The target is a DapH/DapD/GlmU-related protein from Erysipelotrichales.

Target sequence (residues cited without a chain prefix): MDFLKRAQGLEFAYPIVIEDDVWLGANVIVMPGITIGKGAVIGAGSIVTKNIPPYVVAYGNPCQVQKKLIEDKA

Starting antibody Fv (heavy chain HC and light chain LC, each numbered sequentially): VH: EVQLVESGGGLVKPGGSLKLSCAASGFTFSDYIMSWVRQSPEKRLEWVATIQQVFGEQYYPDSVKGRFTISRDNAKNTLYLQMSSLRSDDTAIYYCTRGRITNRQFAYWGQGTILTVSS VL: DIVVTQSPKFMSTSAGDRVSITCKARQDISDKLNWYQQKPGQSPKLLIYRASNRNTGVPDRFTGSGSGTDFTLTISSVQSEDVADYFCQQYYNDLLTFGAGTKLELK

This is the structural model for those sequences.
Amino acid sequence: MDFLKRAQGLEFAYPIVIEDDVWLGANVIVMPGITIGKGAVIGAGSIVTKNIPPYVVAYGNPCQVQKKLIEDKA
Amino acid sequence: EVQLVESGGGLVKPGGSLKLSCAASGFTFSDYIMSWVRQSPEKRLEWVATIQQVFGEQYYPDSVKGRFTISRDNAKNTLYLQMSSLRSDDTAIYYCTRGRITNRQFAYWGQGTILTVSS
Amino acid sequence: DIVVTQSPKFMSTSAGDRVSITCKARQDISDKLNWYQQKPGQSPKLLIYRASNRNTGVPDRFTGSGSGTDFTLTISSVQSEDVADYFCQQYYNDLLTFGAGTKLELK
Repeated sequence: MDFLKRAQGLEFAYPIVIEDDVWLGANVIVMPGITIGKGAVIGAGSIVTKNIPPYVVAYGNPCQVQKKLIEDKA
Repeated sequence: EVQLVESGGGLVKPGGSLKLSCAASGFTFSDYIMSWVRQSPEKRLEWVATIQQVFGEQYYPDSVKGRFTISRDNAKNTLYLQMSSLRSDDTAIYYCTRGRITNRQFAYWGQGTILTVSS
Repeated sequence: DIVVTQSPKFMSTSAGDRVSITCKARQDISDKLNWYQQKPGQSPKLLIYRASNRNTGVPDRFTGSGSGTDFTLTISSVQSEDVADYFCQQYYNDLLTFGAGTKLELK
């Protein structure tokens, strides 16, 4: 199995990257190869099938960006 | 400017109930994680509840789980803490706090409201 | 729960002195530590977030450092307005915990 994939020069693994300060609600599912950007808020029960940009609220199935957040400067 | 004003504290007997309120202004309330943090007479700080801005997902430590309920009314810019089965060790100043991300979850604090639980 | 332990519990110093307050976690918490200042009669305020980042309006004399298990808050030249209680707080997991506090006074 893995021999043929390595022989083609392909990586079989599709890592998930969750950047700093991300809030994941309960029961969020993230597909392989997805990056969730810094400071994103992902609503409970979401199915994340595409990369999520930083500083947004996103939710749903499929998970969609709902609102942009302004970084809190105080 | 950001303002958080707590109210509803008072004297309650053990086993009693009380509901705290926090009036928020100066920001878009619905964008922010809101929390309650309490400070005992011995000055110990303890986080007691957080409510997330998306779907109102709620989080509690074991010390209050099942007895306290955090809620928010985004139309009224108000955060609540419903407390029941109160004990003497719930005596504290209760602070309303605002955050958006986990590393700044307690970035703004109100002045606090005092709960005393005593026979 | 992730216990964080502060030391010292009490510190008496002179204006202009350099002071350090430590916070030690019982497990590796990466850089997931905040520091708070509470002046007499006031609510706590966020001083340092994510181990080393000064919050808005915090003077340069306050420096946070460390990662893993050992964290330090340093005040390079203590001023009279720095008389306060100082607390660390970890957020490595969803069970947020505070240190017991350090009281700083001037002689």

All structures and binding effects here are model predictions, and experiments might show otherwise.

## Step 1: HC 33, 101, 107 and LC 94

For HC Ile33Leu + HC Ile101Asn + HC Ala107Arg + LC Asp94Asn, the predicted effect on binding is favorable. In CDR-H3, HC Ile101 only grazes Gly39, whereas asparagine packs against the target's Tyr55 and Asp72 and hydrogen-bonds to the Ile70 and Asp72 backbone. HC Arg107 adds a salt bridge to Asp72 and a bond to the Lys73 backbone. HC Leu33 loses contact with Trp23, which LC Asn94 now brushes. The polar contacts with the target's C-terminal loop plausibly explain the gain, though no substitution is isolated. This variant becomes the parent.

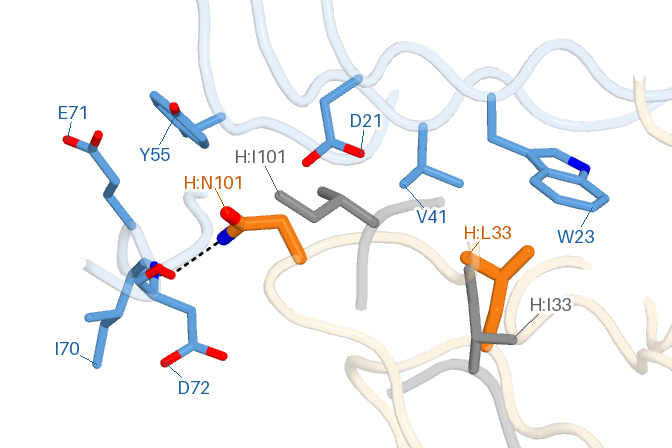
HC Ile101Asn and HC Ile33Leu near Trp23, Tyr55, Ile70 and Asp72, with old side chains gray, new ones orange and target residues blue. Throughout, dashed lines are the polar contacts of just the one model drawn; only those that persist from model to model count as bonds in the text.

## Step 2: HC 101, 102, 104 and LC 94

HC Asn101Val + HC Thr102His + HC Arg104Pro + LC Asn94Tyr probably loses affinity in the model. HC Val101 rests against Asp21, lacking the amide that bonded the target backbone, and HC His102 gives up threonine's hydrogen bond to Asp21 while packing against Val41 and Leu69. HC Pro104 and LC Tyr94 both meet Trp23. New contacts with Asp20 and Asp21 elsewhere apparently fail to compensate, and the parent stays.

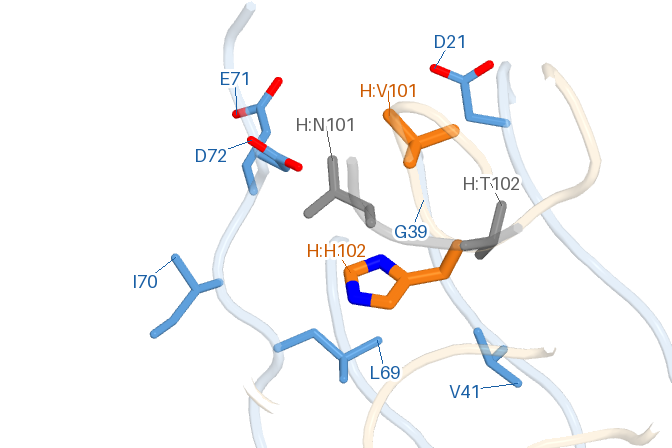
HC Thr102His and HC Asn101Val with Asp21, Val41, Leu69 and Asp72.

## Step 3: HC 33, 57, 98 and 107

With HC Leu33Phe + HC Glu57Asp + HC Arg98Lys + HC Arg107Tyr, the predicted hold on the target loosens sharply. No reliable complex emerges, so only the parent's contacts offer clues. Both arginines that pair with Asp72 are replaced, and the shorter HC Asp57 may not reach the Ala26 backbone as glutamate does.

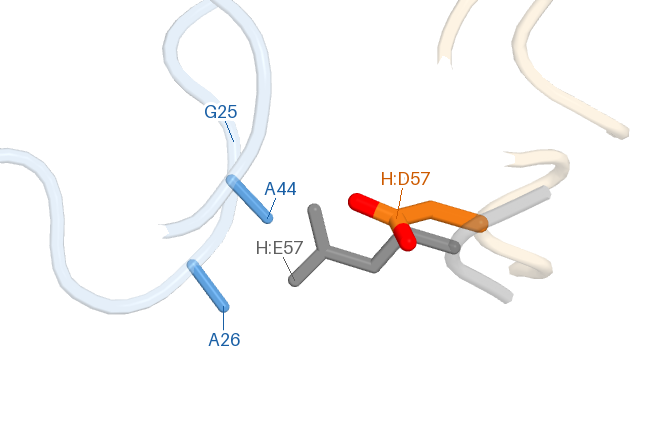
HC Glu57Asp beside Gly25, Ala26 and Ala44.

## Step 4: HC 102

The HC Thr102Tyr variant is expected to bind less tightly than the parent. The ring packs against Asp21, Val41, Tyr55 and Leu69, but threonine's hydrogen bond to Asp21 disappears, and neighboring HC Arg100 and HC Asn101 lose contacts with Asp72. In this loop context, the extra bulk seems to disturb more than it contributes.

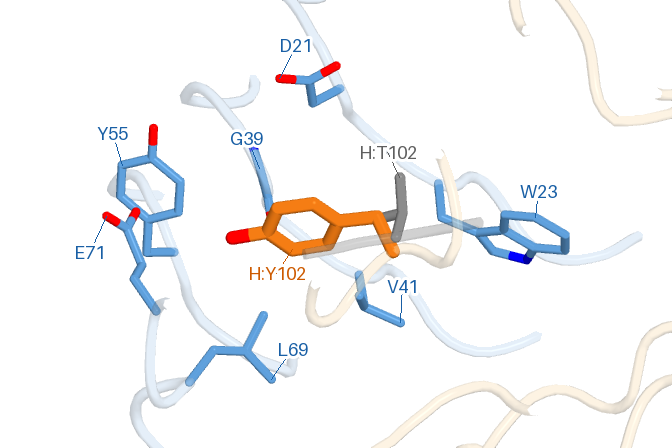
HC Thr102Tyr among Asp21, Val41, Tyr55 and Leu69.

## Step 5: HC 108

The computed effect of HC Tyr108Leu on binding is unfavorable. The tyrosine only skims Asp72, and leucine makes no lasting contact. Because HC Asn101 also loses its bond to the Asp72 backbone, the ring may help indirectly by supporting CDR-H3.

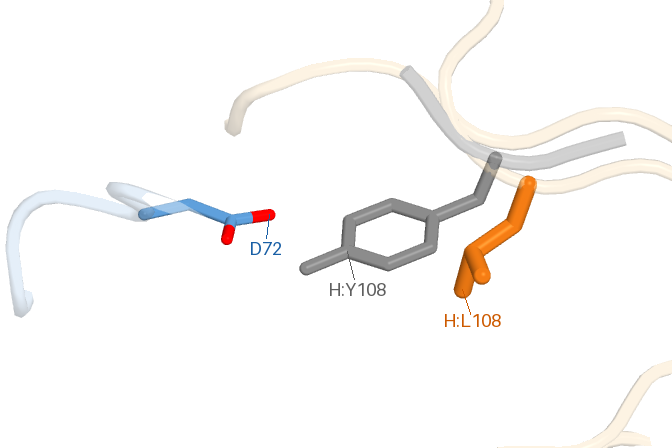
HC Tyr108Leu near Asp72.

## Step 6: HC 101, 103 and LC 54, 94

HC Asn101Asp + HC Asn103Phe + LC Arg54Phe + LC Asn94Met reads as a large loss of predicted affinity. The model cannot place this variant with confidence. Aspartate at HC 101 loses a hydrogen-bond donor and puts negative charge near Asp72, a plausible liability. The other replaced residues have little or no target contact in the parent, but cannot be excluded as causes.

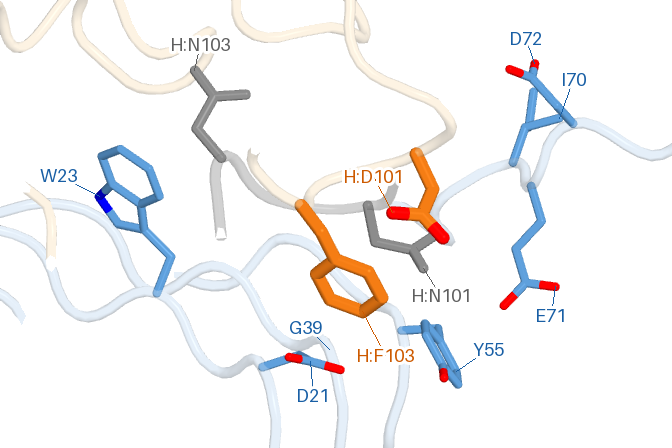
HC Asn101Asp and HC Asn103Phe near Asp21, Ile70 and Asp72.

## Step 7: HC 31, 108 and LC 55, 94

Once HC Asp31Ser + HC Tyr108Arg + LC Asn55Phe + LC Asn94Glu is introduced, the modelled grip weakens greatly. The binding geometry is uncertain. Serine cannot retain the salt bridge from HC Asp31 in CDR-H1 to Lys67, and losing HC Tyr108 is already unfavorable in step 5. Either could contribute.

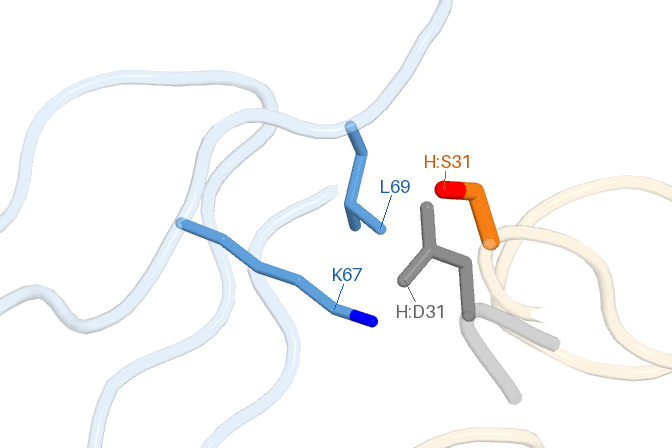
HC Asp31Ser beside Lys67 and Leu69.

## Step 8: HC 101, 103, 105 and LC 94

The HC Asn101Val + HC Asn103Thr + HC Gln105Ser + LC Asn94Gly variant is predicted to bind about as well as the parent. HC Val101 trades asparagine's contacts for packing against Trp23 and Val41 and a main-chain hydrogen bond to Glu71, while the other new residues stay clear of the target. Asparagine is thus apparently replaceable when the loop finds compensating contacts. The parent is retained.

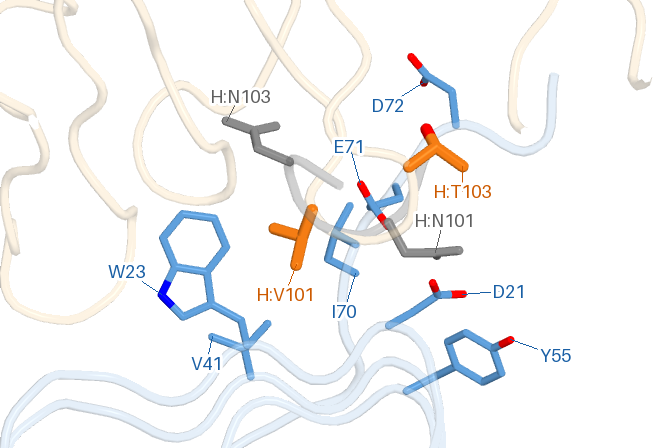
HC Asn101Val and HC Asn103Thr with Trp23, Val41 and Glu71.

## Step 9: HC 31, 33, 100 and 107

For HC Asp31Asn + HC Leu33Phe + HC Arg100Lys + HC Arg107Leu, the predicted effect is strongly unfavorable. No dependable pose results. The set removes the charges behind the HC Asp31–Lys67 and HC Arg107–Asp72 salt bridges and alters a residue bonded to the Asp72 backbone, so several anchors may fail together.

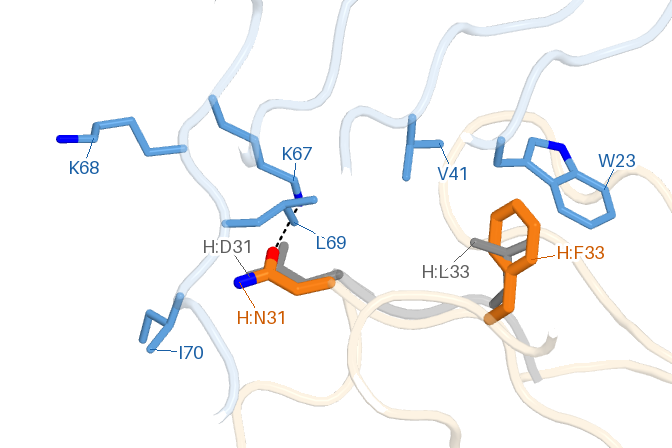
HC Asp31Asn and HC Leu33Phe near Trp23, Lys67 and Leu69.

## Step 10: HC 55

HC Phe55Ile probably costs affinity, according to the model. Both side chains pack from CDR-H2 against the target's Gly43 and Tyr59, but a flat ring may cover the exposed glycine surface better than a branched chain. HC Val54 also leaves Gly43, and HC Asn101 loses its bond to Ile70.

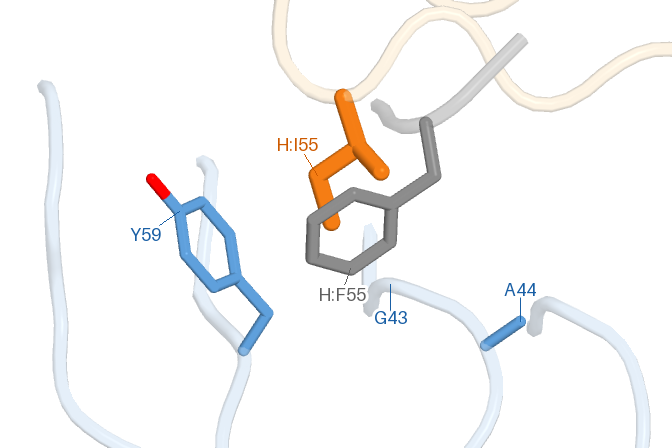
HC Phe55Ile against the target's Gly43 and Tyr59.

## Step 11: HC 55, 98, 103 and LC 94

Given HC Phe55Tyr + HC Arg98Thr + HC Asn103Phe + LC Asn94Arg, the predicted hold slackens severely. Without a trustworthy pose, the cause stays open. HC Thr98 cannot form a salt bridge with Asp72, and the added hydroxyl at HC 55 may fit poorly beside Gly43.

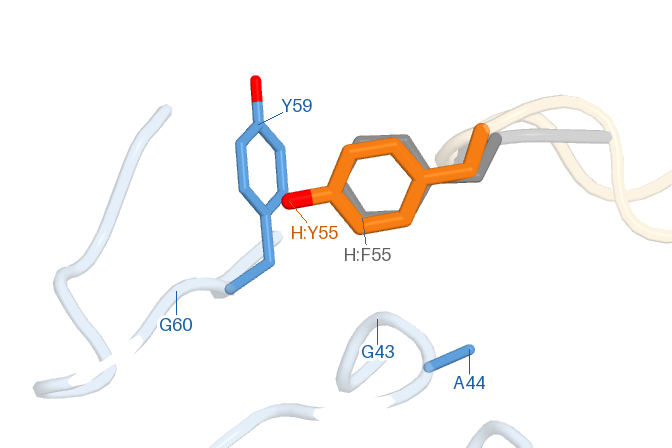
HC Phe55Tyr near the target's Gly43, Ala44 and Tyr59.

## Step 12: HC 28, 102, 104 and LC 92

The HC Thr28Pro + HC Thr102Tyr + HC Arg104Pro + LC Tyr92His variant is expected to bind far more tightly than the parent. HC Tyr102 packs against hydrophobic Val41, Leu69 and Ile70 and hydrogen-bonds to the Ile70 backbone. Threonine's bond to Asp21 is lost, but HC Arg100 now forms a salt bridge to that residue and HC Asn101 a hydrogen bond. HC Pro104 keeps contact with Trp23, HC Pro28 brushes Ile70, and LC His92 stays off the target.

The same tyrosine is unfavorable alone, so its context matters. HC Pro104 may stiffen the loop in a shape that suits the ring, although proline also appears in the weaker variant of step 2. The whole set is carried forward as the new parent.

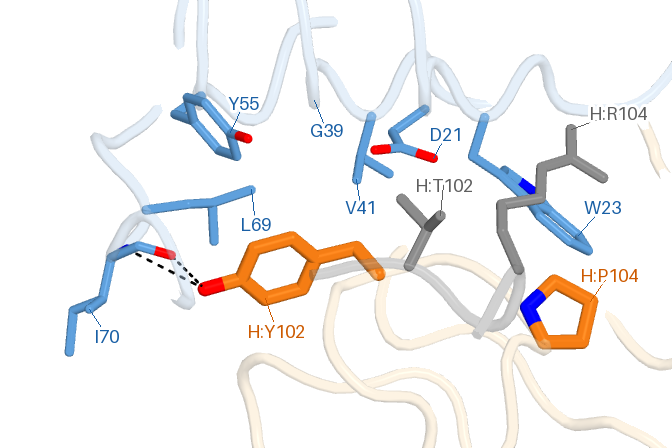
HC Thr102Tyr and HC Arg104Pro with Trp23, Val41, Leu69 and Ile70.

## Step 13: HC 103

The computed effect of HC Asn103Thr is favorable. Threonine still packs against Asp21 but drops asparagine's bond to its backbone, while HC Val54 gains contact with the target's Val57. These contacts do not readily explain the gain; the β-branched side chain may steady the loop. This variant becomes the parent.

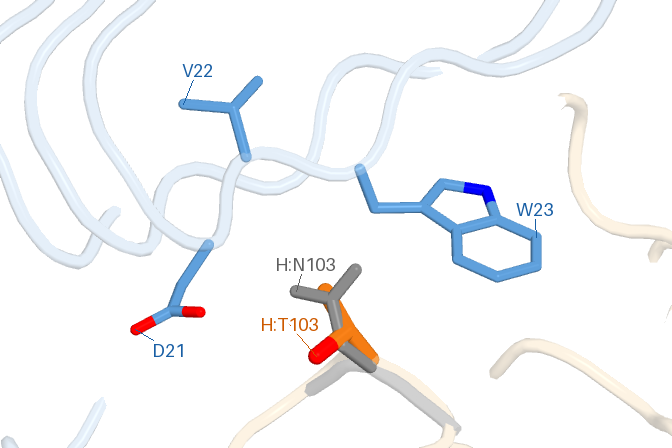
HC Asn103Thr beside Asp21, Val22 and Trp23.

## Step 14: HC 55, 99, 107 and LC 91

HC Phe55Leu + HC Gly99Phe + HC Arg107Tyr + LC Tyr91Arg points to a steep fall in modelled affinity. No convincing complex forms. Removing the HC 55 ring echoes step 10, and phenylalanine at HC 99 may crowd the loop near Asp72. HC Arg107 and LC Tyr91 touch the target only lightly in this parent.

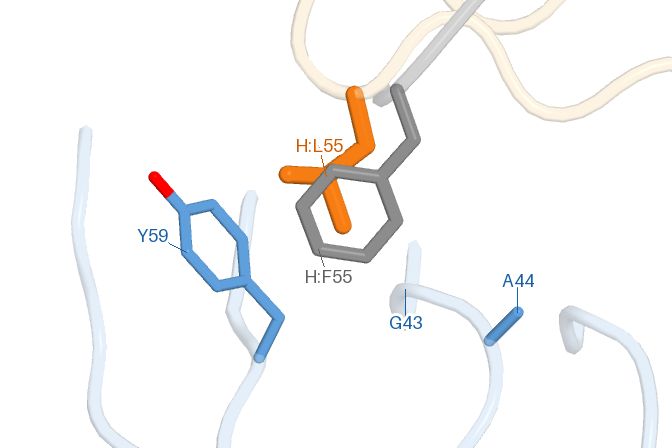
HC Phe55Leu near the target's Gly43 and Tyr59.

## Step 15: HC 57, 100, 107 and LC 56

With HC Glu57Val + HC Arg100Tyr + HC Arg107Tyr + LC Thr56Ile in place, the predicted grip is much weaker. The pose is again unreliable. Valine cannot reproduce glutamate's bond to the Ala26 backbone, and HC Tyr100 cannot keep the salt bridge to Asp21. Losing both arginines probably also makes the binder less suited to this acidic surface.

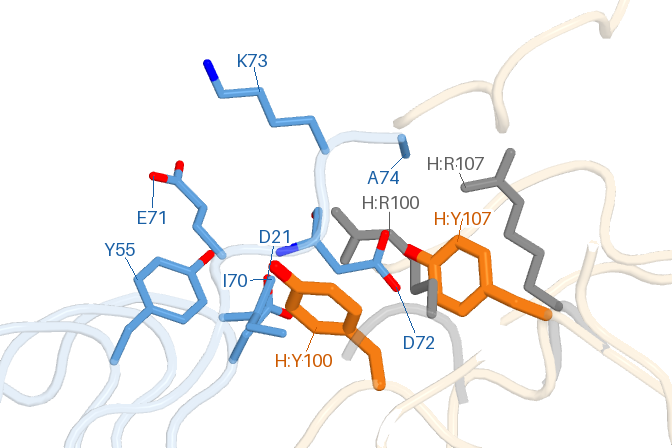
HC Arg100Tyr and HC Arg107Tyr near Asp21, Asp72 and Lys73, with the variant laid onto the parent's pose.

## Step 16: HC 102, 104, 105 and LC 91

The HC Tyr102Ile + HC Pro104His + HC Gln105His + LC Tyr91Phe variant is predicted to bind far less tightly than the parent. HC Ile102 leaves Val41, Leu69 and Ile70 for Asp21, Val22, Trp23 and Gly39. HC His104 still meets Trp23, but LC Phe91 loses touch with the target, and the polar links to Asp21 from HC 100, 101 and 105 vanish. The loop arrangement reached in step 12 appears to come undone.

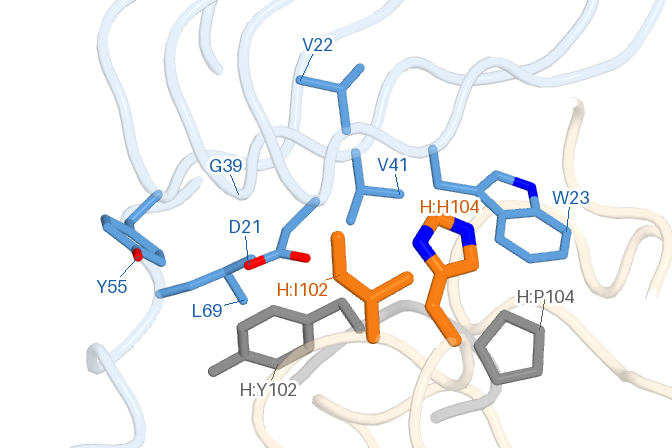
HC Tyr102Ile and HC Pro104His with Asp21, Trp23, Val41 and Leu69.

## Step 17: HC 57

For HC Glu57Lys, the computed effect is strongly unfavorable. Glutamate hydrogen-bonds to the Ala26 backbone, presumably accepting from its amide, which lysine cannot do. Lysine finds no stable partner, and HC Asn101 and LC Arg50 lose contacts with Asp21. This lone substitution suggests that the glutamate helps position the wider interface.

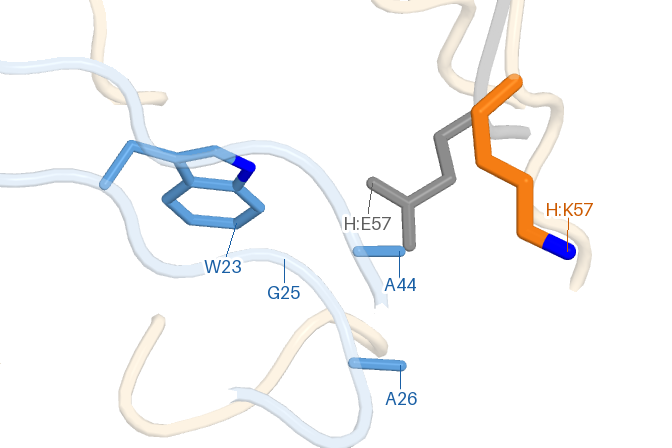
HC Glu57Lys near Gly25, Ala26 and Ala44.

## Step 18: HC 30, 55, 59 and 102

HC Ser30Ile + HC Phe55Trp + HC Tyr59Lys + HC Tyr102Phe probably brings a large loss of affinity in the model. HC Trp55 keeps phenylalanine's partners, but HC Lys59 abandons Trp23 and HC Ile30 loses a faint contact with Lys67. HC Phe102 retains Val41 and Leu69 yet makes no bond to Ile70, suggesting a role for the tyrosine hydroxyl. Individual costs cannot be separated, and the parent stands.

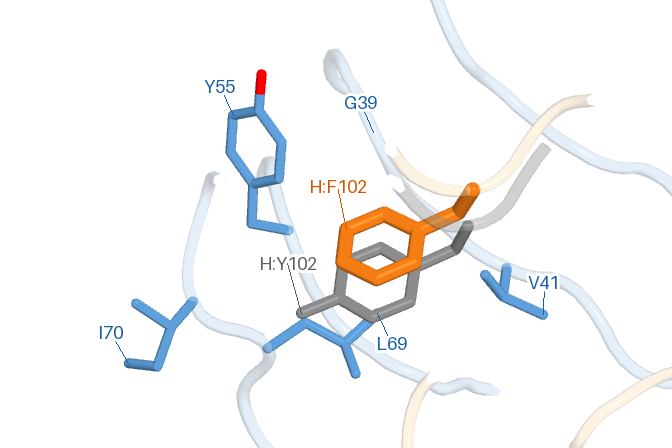
HC Tyr102Phe among Val41, Leu69 and Ile70.

## What the predictions favor

The best design is the step 13 variant, which accumulates the substitutions of steps 1, 12 and 13 and is predicted to bind far better than the starting Fv.

Final sequence: VH: EVQLVESGGGLVKPGGSLKLSCAASGFPFSDYLMSWVRQSPEKRLEWVATIQQVFGEQYYPDSVKGRFTISRDNAKNTLYLQMSSLRSDDTAIYYCTRGRNYTPQFRYWGQGTILTVSS VL: DIVVTQSPKFMSTSAGDRVSITCKARQDISDKLNWYQQKPGQSPKLLIYRASNRNTGVPDRFTGSGSGTDFTLTISSVQSEDVADYFCQQYHNNLLTFGAGTKLELK

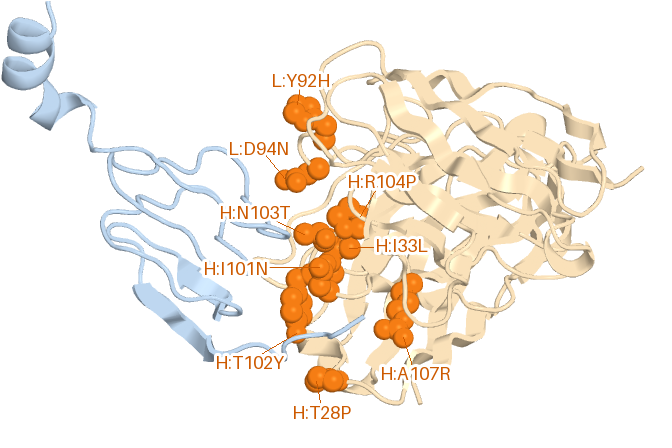
The final complex, with the target pale blue, the binder pale orange and side chains that differ from the start as orange spheres.

The predictions favor positive and polar side chains facing the target's acidic loops. HC Arg100, HC Asn101 and HC Gln105 engage Asp21, LC Arg50 pairs with Asp20 and Asp21, and HC Arg98 pairs with Asp72. Acidic side chains suit other sites: HC Asp31 opposite Lys67, and HC Glu57 at the Ala26 backbone.

The nonpolar surfaces favor rings. HC Phe55 covers the target's Gly43 and Tyr59, while HC Tyr59, HC Leu33 and HC Pro104 pack against Trp23. HC Tyr102 suits Val41, Leu69 and Ile70, but helps only in company with the other step 12 substitutions, and threonine is then preferred at HC 103.

The clearest things to avoid, each tested alone, are lysine at HC 57, isoleucine at HC 55 and leucine at HC 108. Every set that removes HC Asp31 or a CDR-H3 arginine at 98, 100 or 107 also fares much worse in the model, so these charges are best kept, although their separate contributions remain unknown.